The target is Gp368 from Donellivirus gee.

Target sequence: MTIDKFKSGFLGSPSILVSTANVELVEDGVNFKEFSFFNYQSCTIQINDSSPIYLAAEQGFSYASLHNGKLLYSFIINNADVSYNWIGAIKYVTIRR

Starting nanobody, numbered sequentially like the target: QVQLVETGGGSVQAGDSLTLSCAASERLSNTYMIGWYRQVPGKEREPVAALNVDFGFTNYADSVEGRFTISRDNAKNTMYLRMSSLKPEDTAVYYCAAHVYSGSGVNESYWGQGTQVTVSS

Modelled complex:
Amino acid sequence: MTIDKFKSGFLGSPSILVSTANVELVEDGVNFKEFSFFNYQSCTIQINDSSPIYLAAEQGFSYASLHNGKLLYSFIINNADVSYNWIGAIKYVTIRR
Amino acid sequence: QVQLVETGGGSVQAGDSLTLSCAASERLSNTYMIGWYRQVPGKEREPVAALNVDFGFTNYADSVEGRFTISRDNAKNTMYLRMSSLKPEDTAVYYCAAHVYSGSGVNESYWGQGTQVTVSS
Repeated sequence: MTIDKFKSGFLGSPSILVSTANVELVEDGVNFKEFSFFNYQSCTIQINDSSPIYLAAEQGFSYASLHNGKLLYSFIINNADVSYNWIGAIKYVTIRR
Repeated sequence: QVQLVETGGGSVQAGDSLTLSCAASERLSNTYMIGWYRQVPGKEREPVAALNVDFGFTNYADSVEGRFTISRDNAKNTMYLRMSSLKPEDTAVYYCAAHVYSGSGVNESYWGQGTQVTVSS
């Protein structure tokens, strides 16, 4: 068995955090149906192995999956020294057993 | 022409509590995050507390975690910062801000004029 479903829940930053270069915010196996991110300085981000996406200071990023569309499973902040916070609503977590 | 106005600042002793208020002159549609920042003269303004409007989720700077609480009264267009167990290092000018998402990826931020908080040892 390679999949466990988690009915609902949230994960997010425990405080206002400061990035390291190319920090990955999403733990392996976690899939979000909704995601909200706020950057205090400008940065680039990558979502689900995307090309870098520029965010101006205080621009933020929000995502909500329509129906059972594509889920967010990776969120990278490319720049170090960016202050940020985030929260996401879990769709499910895949745990390998 | 939205204006944010902070009130409630003042001088207190270490260990005291203080509540700051930030009133908006009108409702800001599409606000996705509200926050409190502080600035000590000669230093950059730093974030203190944030409330994600969509999720109702709060985050704090490590230096104030467990002591400060951000909240919002939607009916009054007012947000609050409840500060307890104040320390001399909390002395600063405190600013409230509303961060508005335009839907086009261009965000706007509205700032108050600031209120002084002074904590004596």

All structures and all rises and falls in binding described here were predicted by computation, and none was checked by experiment.

The first variant carried G105D, and computed binding went down sharply. Gly105, in the binder's CDR3, had only grazed the target's Gln59, and with aspartate there the complex could not be modelled reliably. Added charge or lost flexibility may have upset the loop, but so light a contact explained little. The starting design remained the template.

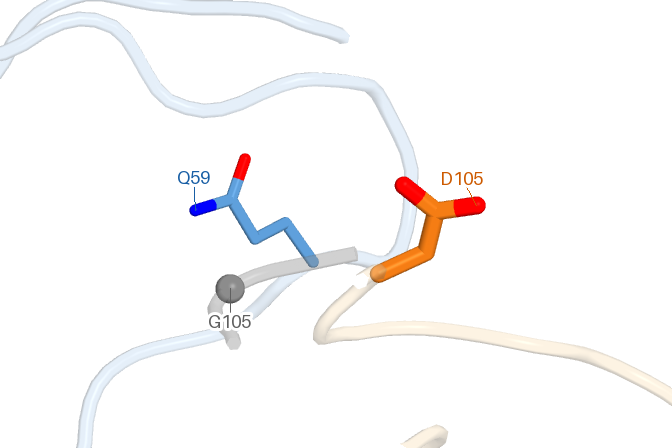
G105D near target Gln59, overlaid on the template's pose, with the old side chain gray, the new one orange and target residues blue. Only one of the repeated predictions is pictured each time, with dashes for its possible hydrogen bonds; the text goes by what most predictions agree on, which may be fewer bonds.

With Y32F/H99F/N107S, computed binding also went far down. In the template, Tyr32 in CDR1 and His99 in CDR3 both rested against target Phe38, and His99 touched Glu58. Tyr32 and Asn107 hydrogen-bonded to the target backbone at Glu58 and Gln59. The variant altered much of this cluster at once and had no dependable pose, so no single edit could be blamed.

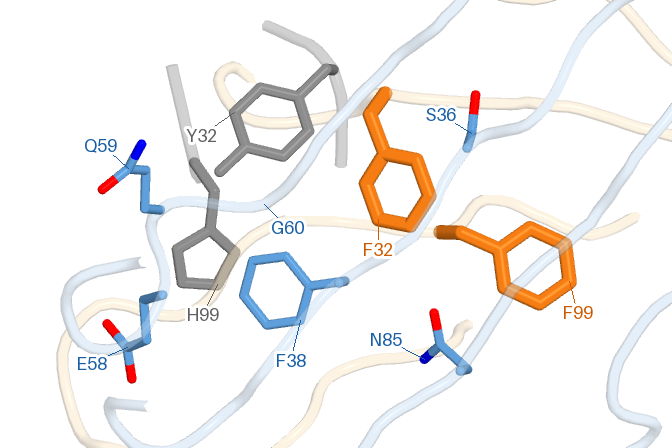
Y32F and H99F with target Phe38, Glu58 and Gln59.

Y32H/A50L sent computed binding down steeply. Histidine put a smaller, more polar ring where Tyr32 had met target Phe38. Leucine added bulk in CDR2, where Ala50 had just brushed target Tyr40 and Asn85. Poorer packing or crowding were both plausible, but the model was too uncertain to tell.

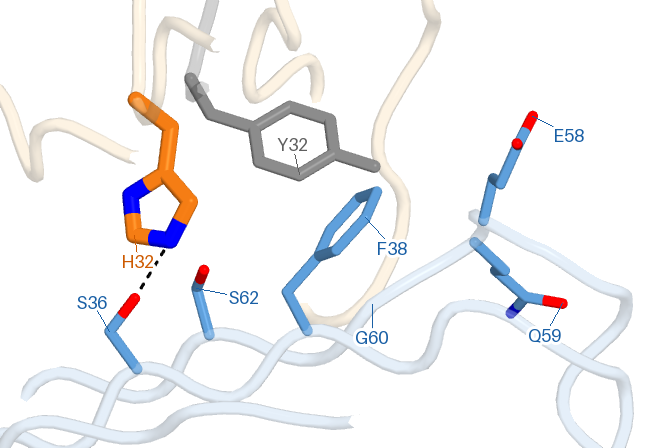
Y32H near target Phe38, Glu58 and Gln59.

Computed binding went down a long way with F57R/N107P. The binder's Phe57, in CDR2, had lain against target Gly12 and Ile87, and arginine replaced its ring with a flexible, charged chain. Proline removed the amide of Asn107 that had bonded to the target's Glu58–Gln59 backbone, and it would also have stiffened CDR3. No clear binding mode emerged.

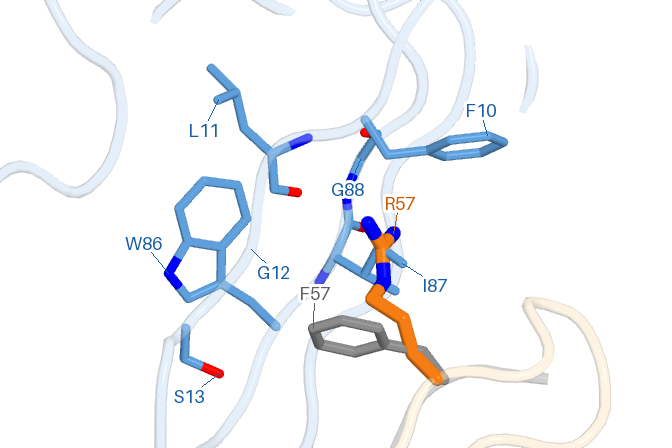
F57R overlaid on the template's pose near target Gly12 and Ile87.

Next came Y32F alone, and computed binding went up strongly. Phe32 kept the contact with target Phe38 and gave up the hydroxyl's bonds to the backbone of Glu58 and Gln59. Those bonds were apparently not worth their cost, perhaps because a hydroxyl must shed water to make them and then restricts how the ring can sit. Y32F had not been harmful in itself, then, when it appeared with H99F/N107S. This variant became the template.

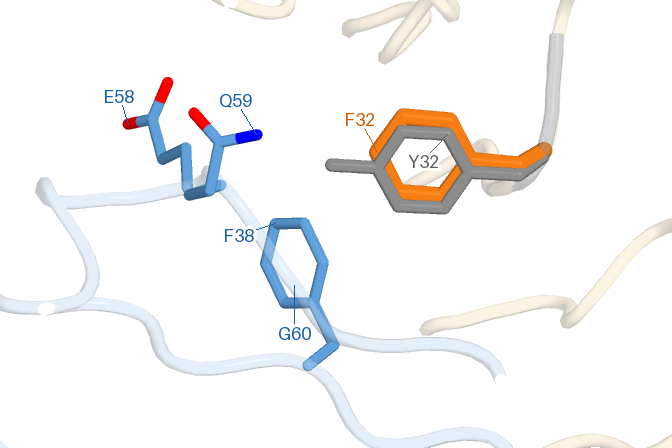
Y32F with target Phe38 and the Glu58–Gly60 loop.

S109N took computed binding down by a wide margin. Ser109, in CDR3, had hydrogen-bonded to target Glu58. Asparagine can donate a similar bond, yet the variant could not be placed on the target with any certainty. The longer side chain may not have suited this particular template, though the contacts did not show why.

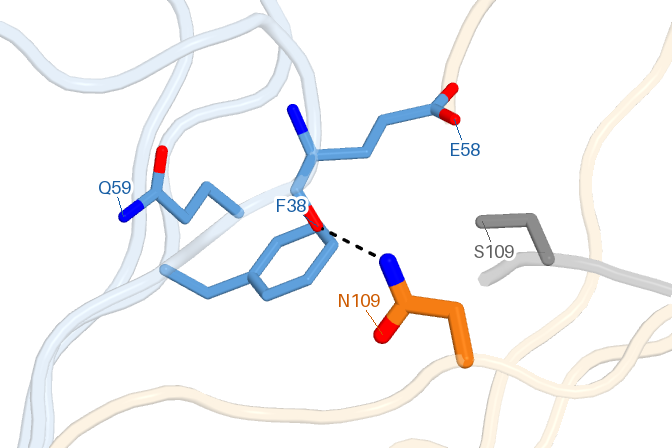
S109N near target Glu58, Gln59 and Phe38.

For F32Y/F55L/S109V, computed binding went down heavily, and the pose was again unresolved. The variant restored the hydroxyl at position 32, and valine removed the group that had bonded Ser109 to target Glu58. Leucine also replaced the CDR2 ring of Phe55, which had covered target Phe10, Glu34, Ser36, Ile87 and Gly88. A branched side chain may cover such a broad strand surface less well than a flat ring.

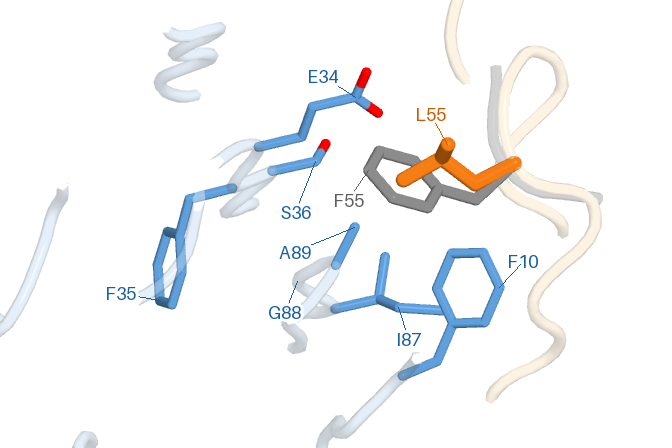
F55L overlaid on the template's pose among target Phe10, Glu34, Ser36, Ile87 and Gly88.

F55Y/N59H/G105H brought computed binding far down as well. The binder's Asn59, in CDR2, had bonded to both the side chain and backbone of target Ser13 while touching Ser15 and Asn85, an arrangement histidine might struggle to copy. The other edits added a hydroxyl to the closely packed Phe55 and a ring at Gly105, beside target Gln59. Without a trustworthy model, the cause stayed open.

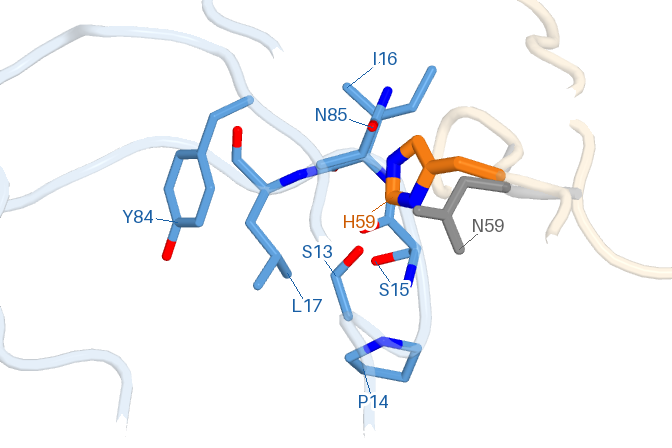
N59H overlaid on the template's pose near target Ser13, Ser15 and Asn85.

With M33Q/F57V, computed binding went up. In CDR1, Gln33 held the contact that methionine had made with target Phe38 and added hydrogen bonds to Tyr40 and Asn85. Glutamine is about as long as methionine but has a polar tip, which seemed to suit a site with both a ring and polar partners. Val57 still touched target Ile87, and the backbone of the binder's Asn107 gained a bond to target Gln59. The two edits were not tested separately, and both entered the template.

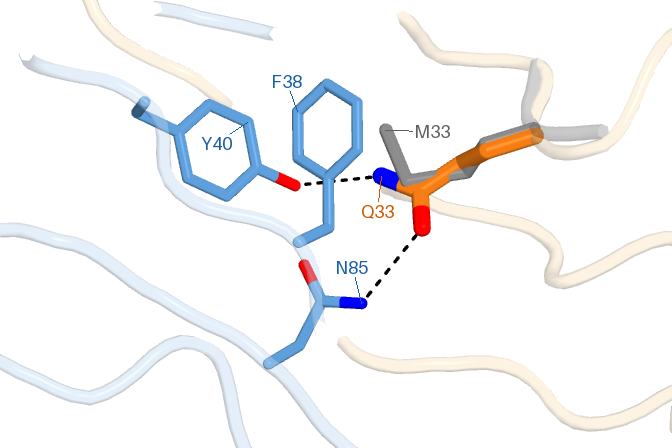
M33Q with target Phe38, Tyr40 and Asn85.

Computed binding went down sharply for Q33I/N52D/N107T, which had no credible pose. Isoleucine could not make Gln33's bonds to target Tyr40 and Asn85. Aspartate put a negative charge where Asn52, in CDR2, had bonded to target Ser36, and threonine shortened the side chain that had reached the backbone of target Gln59. Any of these could have contributed.

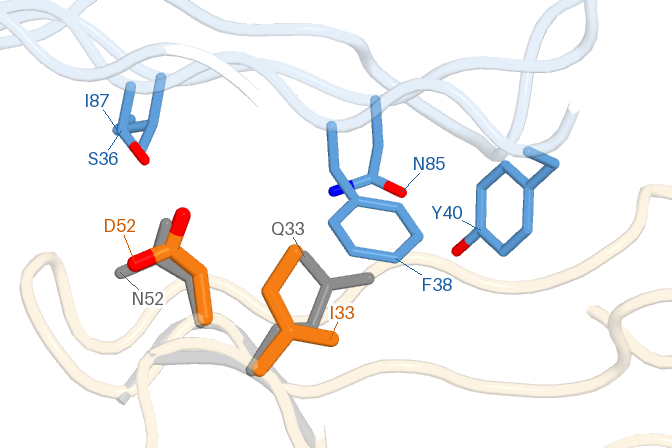
Q33I and N52D overlaid on the template's pose near target Ser36, Phe38, Tyr40 and Asn85.

V57Y/V100M/S109N moved computed binding up. Tyr57 lay across target Gly12 and Ile87 and hydrogen-bonded to the backbone of Ser13, whereas valine had reached only Ile87. Position 100 in CDR3 made no lasting target contact before or after, and Asn109 kept the bond to target Glu58. Elsewhere, the binder's Phe32, Asn52 and Asn59 gained packing with target Phe61, Ile87 and Ser13 respectively, while Asn107 lost its backbone bond to Gln59.

Tyr57 offered the most visible explanation, although its effect was not isolated. S109N, so costly on its own in an earlier template, was evidently tolerated here. All three edits were carried forward.

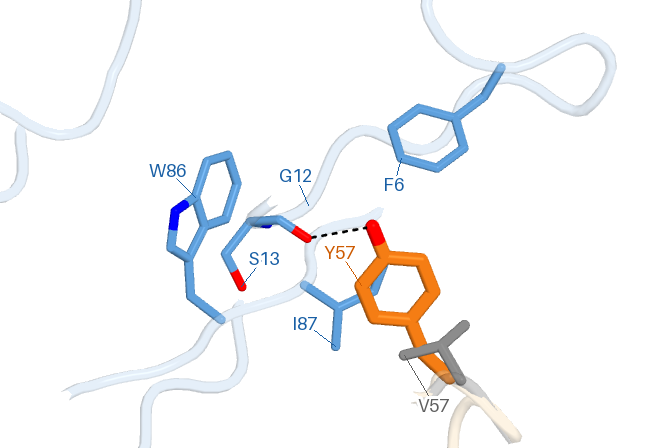
V57Y with target Gly12, Ser13 and Ile87.

F32Y/Y57F/N109S drove computed binding well down. Phe32 had nestled among target Phe37, Phe38, Phe61 and Ser62. Tyrosine regained the backbone bonds to Glu58 and Gln59 but kept only Phe38 from that group. Phe57 lost Gly12 and the Ser13 bond, while Ser109 still bonded to Glu58. The pattern suggested that a hydroxyl's value depended on its site, helping at binder position 57 and hindering at 32.

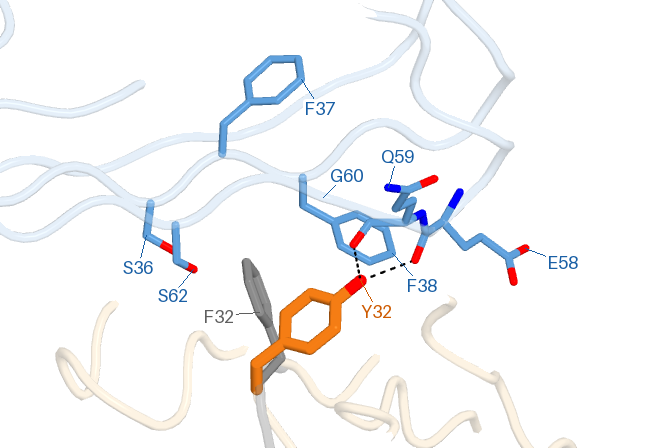
F32Y near target Phe37, Phe38, Glu58, Gln59 and Ser62.

Under Q33N/Y57F/Y101A, computed binding went down greatly. Asn33 still touched target Phe38 but, being a carbon shorter than glutamine, apparently could not reach Tyr40 and Asn85. Phe57 again retained only target Ile87. Alanine gave up the faint contact between Tyr101 in CDR3 and target Ser62, and the binder's Asn59 lost its packing against Ser13. Small trims had together removed polar links on both CDR1 and CDR2.

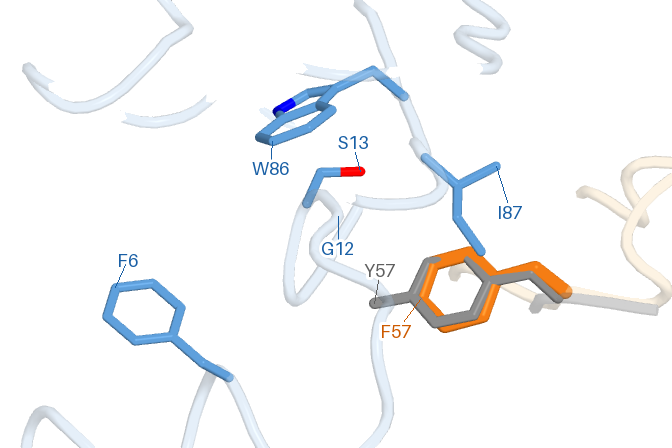
Y57F near target Gly12, Ser13 and Ile87.

F32W/N52Y pushed computed binding far down. Trp32 kept target Phe37 and Phe38 but traded Phe61 and Ser62 for Ser36 and Gly60. Tyr52 spread over target Ser36 and Asn85 through Ile87, bonding to Asn85 and to the backbone of Ser36, Phe38 and Asn85. The binder's Tyr57 also gained a bond to the Gly12 backbone.

However, the binder's Gln33 lost its bond to target Tyr40, and Phe55 came away from Ser36 and Gly88. The larger rings seemed to have made their new contacts at the expense of well-placed neighbours.

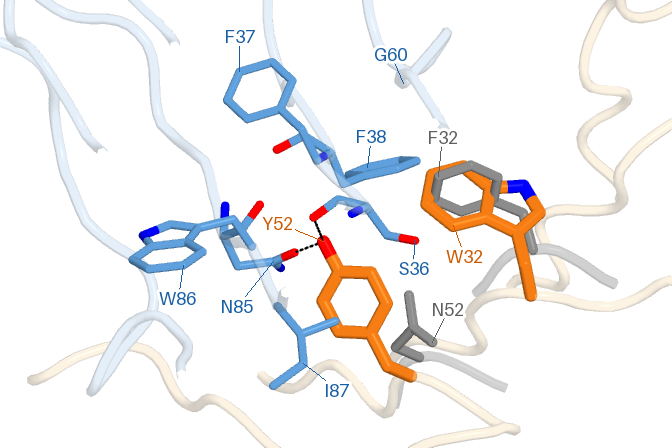
F32W and N52Y among target Ser36, Phe37, Phe38, Asn85 and Ile87.

With Y57R/Y101W, computed binding went down. Arg57 reproduced tyrosine's contacts with target Gly12, Ile87 and the Ser13 backbone, and Trp101 sat more firmly against target Ser62. Yet the binder's Asn52 and Asn59 lost their packing with Ile87 and Ser13. A flexible arginine may have supported CDR2 less well than a rigid ring, though the tryptophan could also have been responsible.

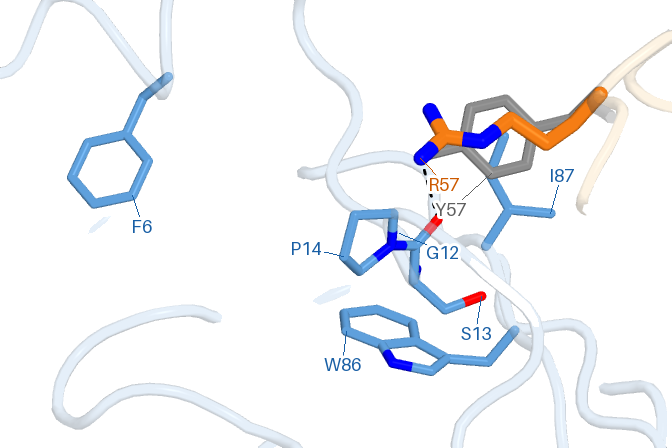
Y57R with target Gly12, Ser13 and Ile87.

Q33R/D54R/Y57R sent computed binding down steeply and left the pose uncertain. Arginines replaced Gln33, which had fitted among target Phe38, Tyr40 and Asn85, and Tyr57, which had covered Gly12 and Ile87. Asp54 in CDR2 had made no persistent target contact, but reversing its charge added to a marked positive shift. Bulk or charge may have been the problem, and the template was kept.

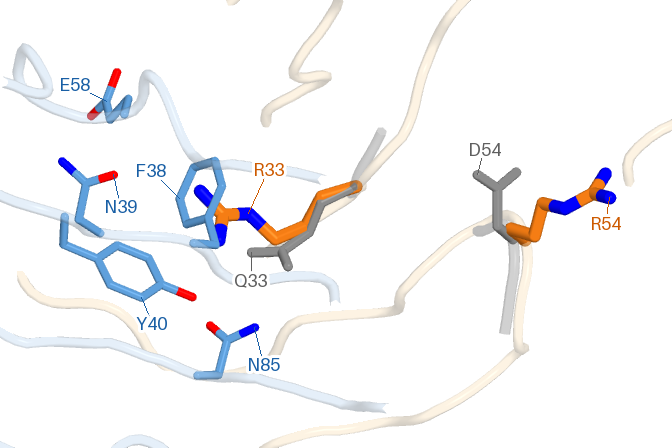
Q33R and D54R overlaid on the template's pose near target Phe38, Tyr40 and Asn85.

The best design was the template that emerged from V57Y/V100M/S109N. Relative to the start it carried Y32F/M33Q/F57Y/V100M/S109N, with much higher computed binding and a confidently modelled interface.

Final sequence: QVQLVETGGGSVQAGDSLTLSCAASERLSNTFQIGWYRQVPGKEREPVAALNVDFGYTNYADSVEGRFTISRDNAKNTMYLRMSSLKPEDTAVYYCAAHMYSGSGVNENYWGQGTQVTVSS

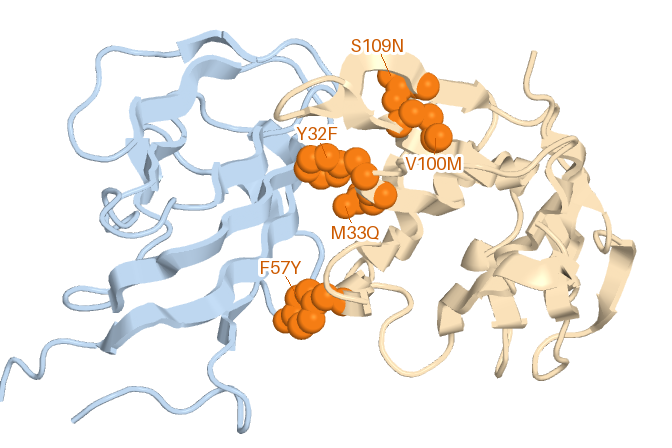
The final complex, with the target pale blue, the binder pale orange and side chains that differ from the start as orange spheres.

Overall, the predictions favored a binder that surrounded target Phe38 and covered the strand surface around Ile87. The firmest preference, shown by a single edit, was for phenylalanine over tyrosine at binder position 32. Beside it, position 33 did best with glutamine, long enough to touch Phe38 and bond to Tyr40 and Asn85. In CDR2, the favored set was Phe55 over target Phe10 and Ile87, Tyr57 reaching the Ser13 backbone, and compact, neutral asparagines at 52 and 59 for target Ser36 and Ser13. These preferences came from combined edits and were less certain.

In CDR3, the favored design kept His99 against target Phe38 and Glu58, and a hydrogen-bond donor at 109 for Glu58, with serine or asparagine depending on the template. Its Ser104 and Val106 paired backbone to backbone with target Ser62 and Gln59. The framework residues Tyr37, Pro47, Tyr60 and Asp62, never edited, met target Tyr40, Ile16 and Ser15.

The predictions argued against aspartate at binder position 105 and, more tentatively, against larger rings at 32 and 52, arginines at 33 and 57, and replacing Asn107. They favored side chains that fitted their own site while leaving their neighbours' contacts intact, even over those that made more hydrogen bonds.